# Reading a nanobody interface on an ACT domain-containing protein

The target is an ACT domain-containing protein from Elusimicrobiota.

Target sequence: MAISVVKQYSVFLINEPGALKNFAELFVRENVDVIAISQDVRYDAAVVRLAIKYEQEISHALTKAGFTSVKTDAICLDAPNRVGLIRDIGSVLSNNGINITTIYGTAGAGTDSRWIIVVNDITKALNALEASGLFN

Starting nanobody, numbered sequentially along the chain: EVQLVESGGGLVQAGGSLRLSCAASGFTFDDYYMTWYRQAPGKEREWVAAITSDGNANYADSVKGRFTISRDNSKNTVYLQMNSLKPEDTAVYYCNVGFYTSRLRKEEYWGQGTQVTVSS

Structure prediction before any mutation:
Amino acid sequence: MAISVVKQYSVFLINEPGALKNFAELFVRENVDVIAISQDVRYDAAVVRLAIKYEQEISHALTKAGFTSVKTDAICLDAPNRVGLIRDIGSVLSNNGINITTIYGTAGAGTDSRWIIVVNDITKALNALEASGLFN
Amino acid sequence: EVQLVESGGGLVQAGGSLRLSCAASGFTFDDYYMTWYRQAPGKEREWVAAITSDGNANYADSVKGRFTISRDNSKNTVYLQMNSLKPEDTAVYYCNVGFYTSRLRKEEYWGQGTQVTVSS
């Protein structure tokens, strides 16, 4: 079980067939180690959220490839998948006055899960999660 | 320099009580969460309890209802009141401060520990 910090790139695509495929070719070219990815579509635009290792920098590659992006620091939570995990995370953050702006994740086959969380105060959130004992 | 000094350990009979103290210096105590850990011989270090800067306390299931963590910000001190002690509580108890800086790196500092021995 672990708490870590990752970089999230929010990349804006036109909502059309093949847009994600074209964007994903960057992952191969730049050898991007994807931690998590999510796509959401609103009207004529798509937002792809790509979480990668904190130390990997792809802003220049994104710009060179013609993509508009926003970089955000995010929390990565790795834990066994269980009933109530998301509620417990939400309670820790809400009890400390922290607003979640984005959450997405996966539950692996078997027992593991991974959650990417963007908050309004990441330092406060990290300290609250550490003090909670949830990931100890 | 960050310093954490634990005290209050000792030998106590099962069912007894002890109060541990951790005196902190070298950082702005009021701003950070404080944690008690313990380590029994041959075992991994175990999280016991933590208290946030504004006084919210959390406990491991094994000590809930028996242990109380508190802090006195005027004395830069965190306490662990241990009641209804069991032989399984025998360990070295460590005080810890951890925090994420603006660079988003976790920093941790540890005391040297205080021995608690619970006999039957």

All structures and changes in binding described here are computed predictions, not measurements.

## CDR2 and the CDR3 loop

The binder's Leu104, in CDR3, rests against the target's Val5, Tyr54, Asp73 and Ile122. In CDR2, Thr52 grazes target Asn96 and Ala131, while binder Ser53 and Thr101 have no lasting contact. What does T52V/S53N/T101N/L104M do?

The variant outperforms the start in silico and becomes the running best. Met104 keeps Val5 and Tyr54, Val52 also brushes target Asn127 and Ala128, and neither new asparagine engages. Binder Asn58 now leans on target Ala131, and Tyr100 on target Val5. Closer nonpolar packing may help, but no single replacement can be credited.

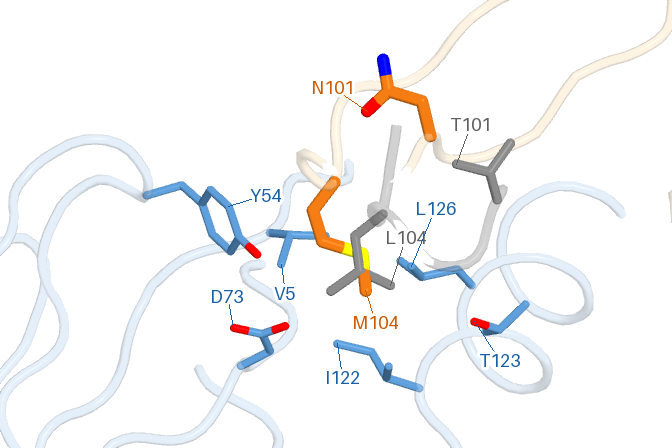
L104M and T101N near target Val5, Tyr54, Asp73 and Ile122, with old side chains gray, new ones orange and target residues blue. Each close-up shows one of several predicted models, with close polar atoms joined by dashes; the text goes by what most predictions agree on, which may be fewer bonds.

Asn58 in CDR2 hydrogen-bonds to the backbone of target Ala131 and lies against Ala131 and Ser132. Arg103 in CDR3 just reaches target Tyr54. How does N58Q/R103D fare?

Computed binding goes up, and both replacements are carried forward. Gln58 keeps only Ser132, and Asp103 still skims Tyr54. Elsewhere, binder Asp54 gains a salt bridge to target Lys124, and Asp31 and Val52 settle against target Thr123 and Asn127 respectively, although Tyr33 leaves target Ala131. These indirect gains may outweigh the lost hydrogen bond.

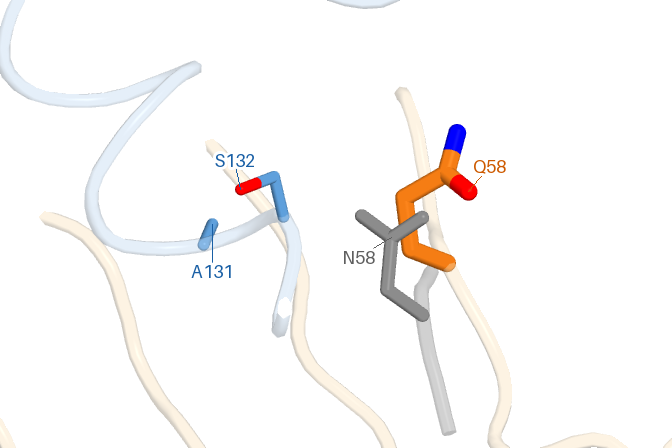
N58Q beside target Ala131 and Ser132.

## Around the target's Leu126, Asn127 and Glu130

The binder's Tyr100 lies across target Val5, Leu126 and Glu130, hydrogen-bonding to the last. Asp31 in CDR1 touches target Thr123 and hydrogen-bonds to Asn127, while Tyr32 and Asp103 only graze target Asn127 and Tyr54 respectively. What follows from D31E/Y32L/Y100E/D103F?

The calculation strongly disfavors it and cannot place the nanobody reliably. One plausible cause is that Glu100 removes a ring from a nonpolar patch and brings negative charge toward Glu130.

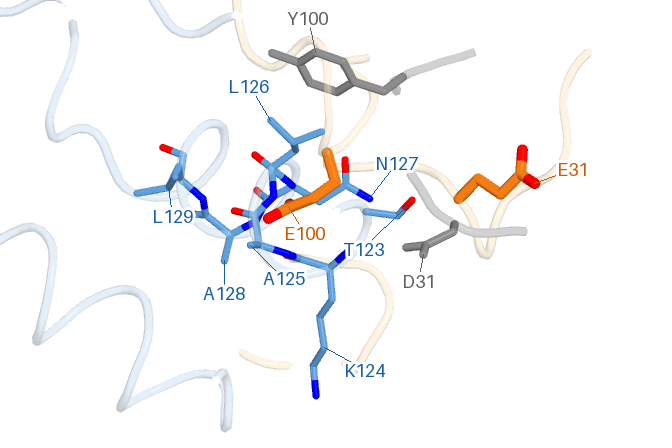
Y100E and D31E, laid onto the earlier design's pose, near target Thr123, Leu126 and Asn127.

The binder's Val52 sits against target Asn127, and Tyr100 bonds to target Glu130. What happens with V52F/Y100F?

This is a far poorer predicted binder, with no dependable bound arrangement. Phe100 lacks the hydroxyl for that bond, and Phe52 may be too bulky for its site. Either could be responsible.

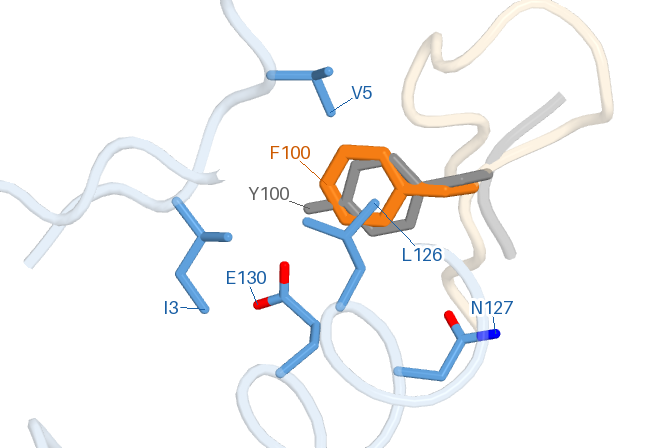
Y100F among target Val5, Leu126 and Glu130.

In the binder, Met104 covers target Val5 and Tyr54, Val52 meets target Asn127, Asp103 skims Tyr54, and Arg105 has no steady partner. How does V52T/D103N/M104A/R105K compare?

It underperforms badly in silico, and its placement is uncertain. Alanine is probably too short to cover the patch that methionine reaches, and Thr52 makes a nonpolar contact more polar.

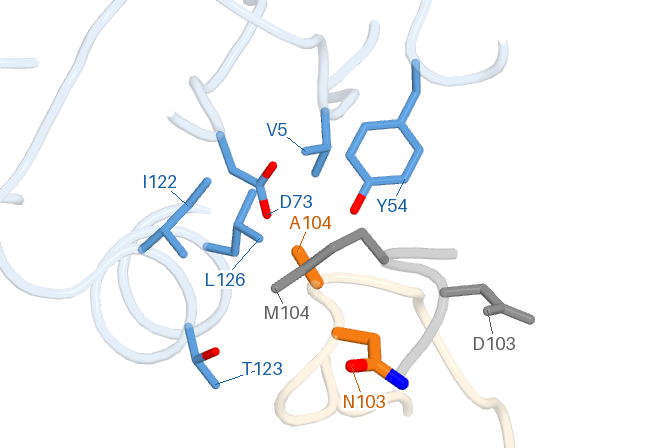
M104A and D103N near target Val5, Tyr54 and Ile122.

The binder's Lys106 forms a salt bridge with target Glu130, and Asp31 bonds to target Asn127. Asn56 hydrogen-bonds to target Asn96 and the Asn95 backbone, while Ile51 brushes target Ala131. What is the effect of D31Q/I51R/N56D/K106R?

The set is predicted to be very harmful. Arg106 touches Glu130 without the salt bridge, Gln31 and Arg51 make no stable contact, and Asp56 merely grazes Asn95. Binder Tyr33 shifts from Glu130 toward target Asn96, Ala128 and Ala131, and the Val52 packing and Asp54 salt bridge disappear. The broad loss of polar links probably explains the drop.

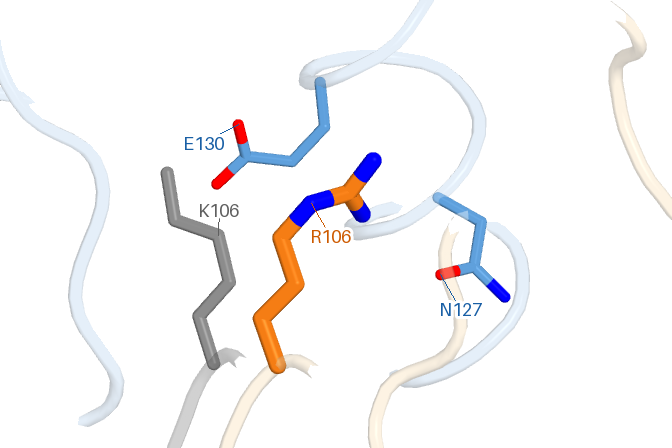
K106R beside target Asn127 and Glu130.

The binder's Tyr100 and Met104 both rest on target Val5, Asn56 bonds to target Asn95 and Asn96, and Phe99 skims target Asn127. Where does N56S/F99L/Y100I/M104E lead?

Computed binding falls sharply, and no trustworthy complex emerges. Ile100 cannot bond to target Glu130, Glu104 would put a charge on a largely nonpolar patch near target Asp73, and Ser56 may be too short for its partners.

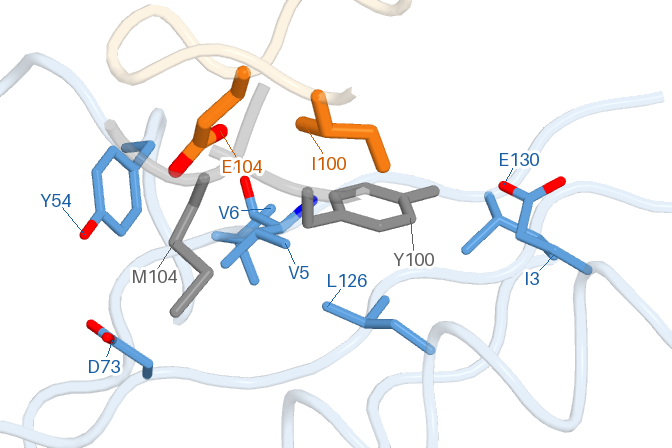
M104E and Y100I, laid onto the earlier design's pose, near target Val5, Tyr54, Asp73, Leu126 and Glu130.

## CDR1 and the contacts near the target's Ala131

The binder's Gln58 lies against target Ser132, Phe99 brushes target Asn127, and Phe29 and Asp30 in CDR1 have no regular contact. What comes of F29D/D30S/Q58N/F99Y?

The calculation favors this variant, which becomes the running best. Asn58 recovers the hydrogen bond to the backbone of target Ala131, Tyr99 still only brushes Asn127, and Asp29 and Ser30 remain unengaged. The shorter amide seems well placed for that backbone, although Gln58 was part of an earlier gain and the other replacements may contribute.

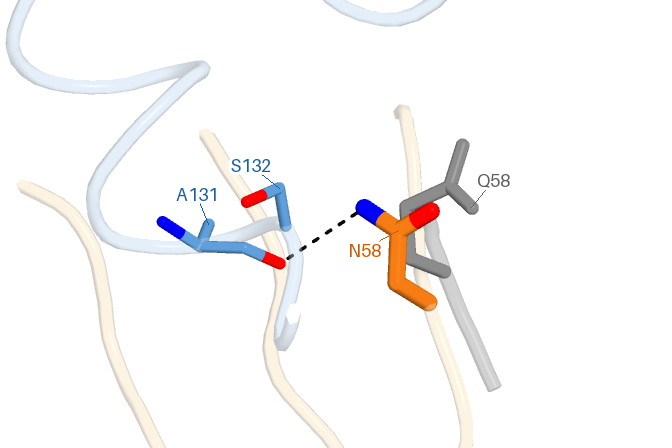
Q58N beside target Ala131 and Ser132.

The binder's Asp31 hydrogen-bonds to target Asn127, and Tyr33 lies over target Asn127 and Glu130. How does D31N/Y33S perform?

It is a much poorer predicted binder. Asn31 still bonds to Asn127, through a backbone interaction, but Ser33 only skims Asn127, Glu130 and Ala131. Losing the ring's broad contact with this helix is a likely factor.

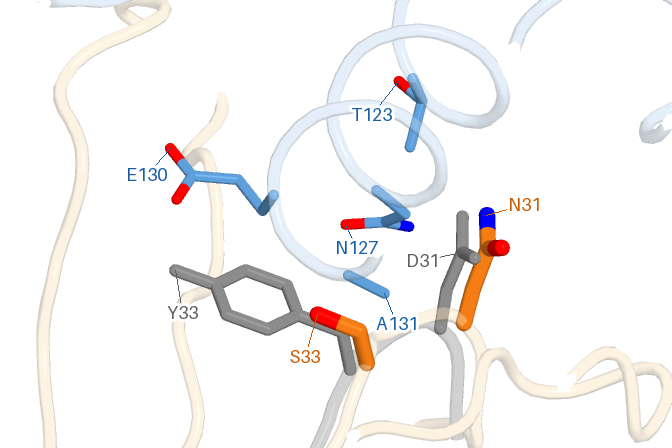
Y33S and D31N near target Thr123, Asn127, Glu130 and Ala131.

In CDR2, Ala50 sits against target Ala131 and Val52 against target Asn127, which binder Tyr32 and Tyr99 also graze. What does Y32I/A50P/V52I/Y99Q change?

Computed binding goes down. Ile32, Pro50 and Ile52 keep their predecessors' contacts, and only Gln99 drifts out of touch. The contacts do not really explain the decline.

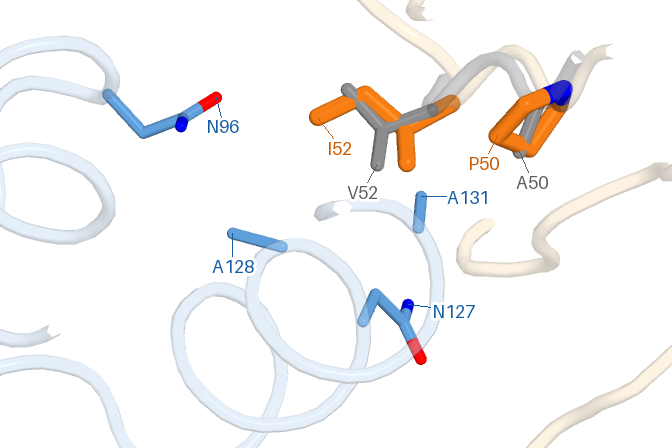
V52I and A50P near target Asn96, Asn127, Ala128 and Ala131.

The binder's Ala50 meets target Ala131, and Tyr100 spans target Val5, Leu126 and Glu130. What is predicted for A50L/Y100K?

The pair is heavily disfavored, with no convincing bound position. Lysine could in principle pair with Glu130, but it lacks a ring's flat surface, and Leu50 may crowd Ala131.

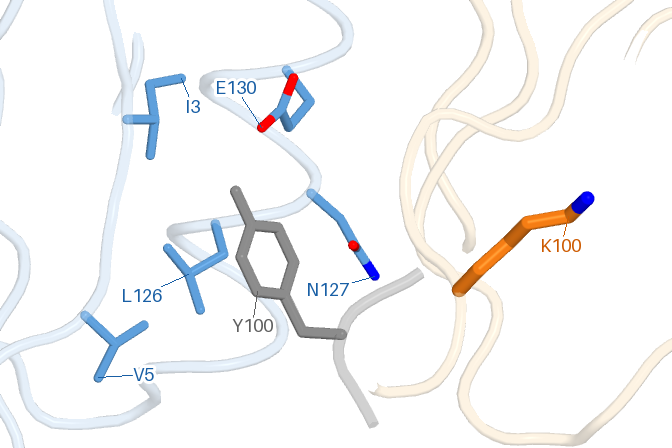
Y100K, laid onto the earlier design's pose, near target Val5, Leu126 and Glu130.

In CDR2, Asn56 hydrogen-bonds to target Asn95 and Asn96, and Asn58 to the backbone of target Ala131. How does N56D/N58I turn out?

It underperforms in silico. Asp56 only brushes its former partners, and Ile58 touches target Ser132 without bonding to Ala131. Binder Tyr33 gains contact with Ala131, but Asp31 loses its bond to target Asn127. Neither new side chain can donate a hydrogen bond as asparagine does, which may account for the loss.

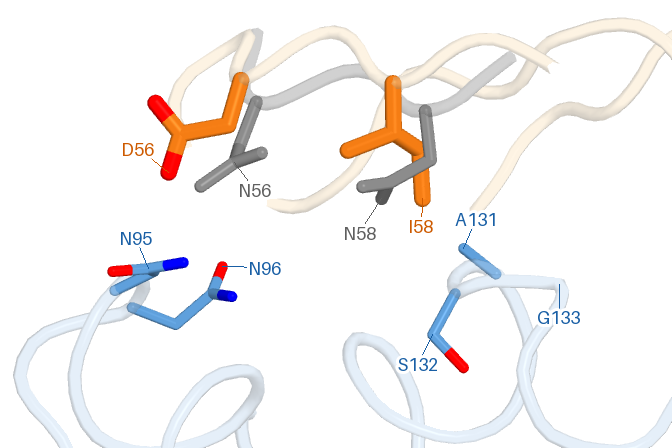
N58I and N56D near target Asn95, Asn96, Ala131 and Ser132.

## The aromatic positions and their neighbors

The binder's Asn58 bonds to the backbone of target Ala131, and Tyr100 to target Glu130. What is the result of N58F/Y100W?

The replacements are predicted to be harmful. Phe58 lies against Ala131 and Ser132, binder Tyr33 also reaches Ala131, and Trp100 extends to target Ile3 and Ser4 while keeping Val5, Leu126 and Glu130. Both hydrogen bonds are gone, however, and the wider contact apparently does not compensate.

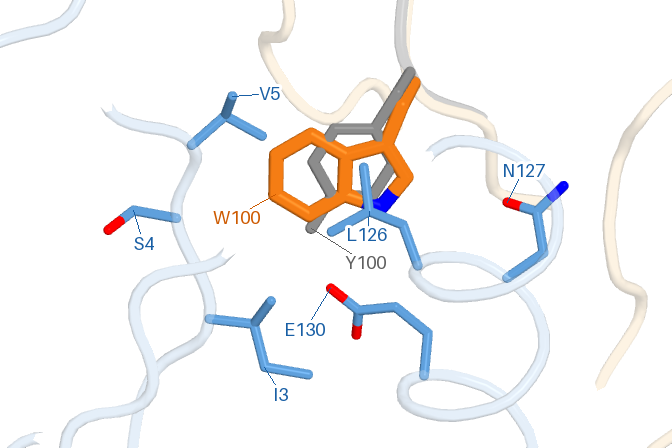
Y100W among target Ile3, Ser4, Val5, Leu126 and Glu130.

The binder's Tyr33, Tyr100 and Lys106 all meet target Glu130, and Asn58 bonds to target Ala131. How does Y33T/N58L/Y100F/K106R do?

Computed binding drops steeply, and the complex cannot be modelled with confidence. The variant removes a ring, a hydroxyl and an amide together, so several supports probably fail at once.

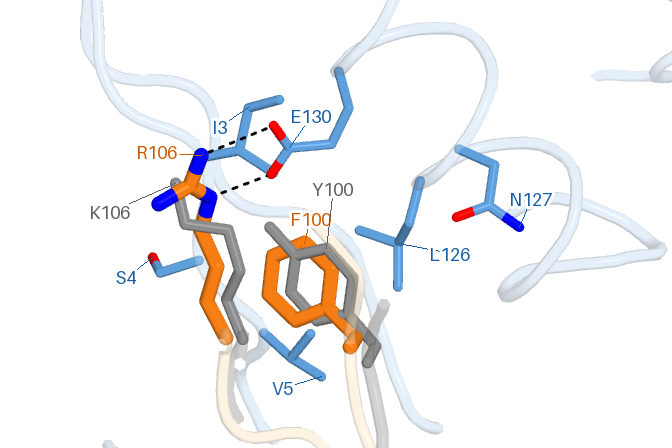
Y100F and K106R near target Val5, Leu126, Asn127 and Glu130.

The binder's Ala50 touches target Ala131, Val52 and more faintly Tyr99 touch target Asn127, and Tyr100 covers target Val5, Leu126 and Glu130. What about A50P/V52G/Y99W/Y100R?

It is a far poorer predicted binder. Arg100 forms a salt bridge with Glu130, bonds to the target's Ile3 backbone and keeps Leu126, but leaves Val5. Pro50 and Trp99 retain the earlier contacts, Gly52 gives up Asn127 and just grazes Ala131, and binder Asn56 loses its bond to target Asn95. The new polar links seem unable to offset these losses.

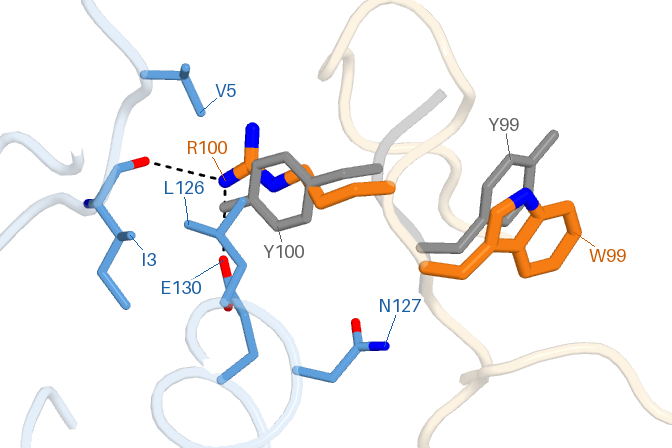
Y100R and Y99W near target Ile3, Val5, Leu126, Asn127 and Glu130.

The binder's Tyr33 lies over target Asn127 and Glu130, while Asp54, Tyr99 and Asp103 lightly touch target Lys124, Asn127 and Tyr54 respectively. What does Y33S/D54S/Y99T/D103N bring?

The calculation disfavors it. Ser33 keeps only Asn127, Ser54 brushes target Asn96, Thr99 disengages, and Asn103 still skims Tyr54. Binder Met104 gains target Ile122, but Val52 no longer rests on Asn127, nor Tyr100 on Glu130. This suggests that the Tyr33 ring helps seat its neighbors, though it is not changed alone.

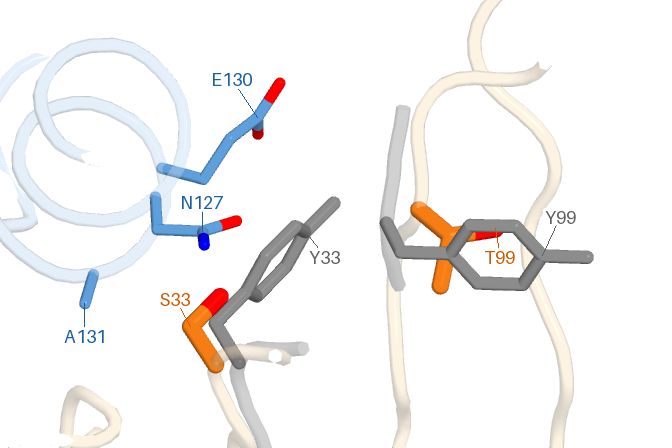
Y33S and Y99T near target Asn127, Glu130 and Ala131.

## What the target wants from a binder

The overall best carries F29D/D30S/T52V/S53N/F99Y/T101N/R103D/L104M relative to the start. It is a far better predicted binder, with a confidently modelled interface.

Final sequence: EVQLVESGGGLVQAGGSLRLSCAASGFTDSDYYMTWYRQAPGKEREWVAAIVNDGNANYADSVKGRFTISRDNSKNTVYLQMNSLKPEDTAVYYCNVGYYNSDMRKEEYWGQGTQVTVSS

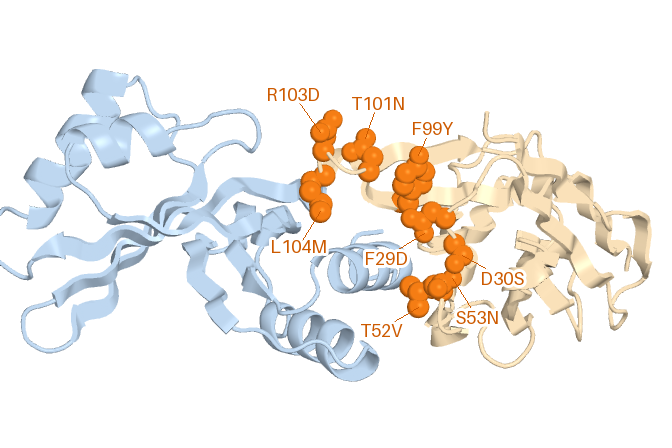
The final complex, with the target pale blue, the binder pale orange and side chains that differ from the start as orange spheres.

Because replacements always come in groups, the preferences at single positions are inferences. The predictions favor a binder that surrounds target Asn127 and Glu130. Tyr100 supplies a ring for target Val5 and Leu126 and a hydroxyl for Glu130, and every variant that replaces it loses ground, as does every variant that shrinks Tyr33. Lys106 pairs with Glu130, and Asp31 bonds to Asn127.

In CDR2, the calculation favors a small Ala50 against target Ala131 and a compact, nonpolar Val52 against Asn127. Asn56 bonds to target Asn95 and Asn96, and Asn58 to the Ala131 backbone, although glutamine is tolerated at 58. Framework Trp47, never varied, covers target Ser132, Gly133 and Asn136. A long nonpolar side chain such as Met104 suits target Val5 and Tyr54.

The predictions argue against charge at binder position 100, a tiny or acidic residue at 104, bulk at 50 or 52, and trading the interface's hydrogen bonds for extra nonpolar surface.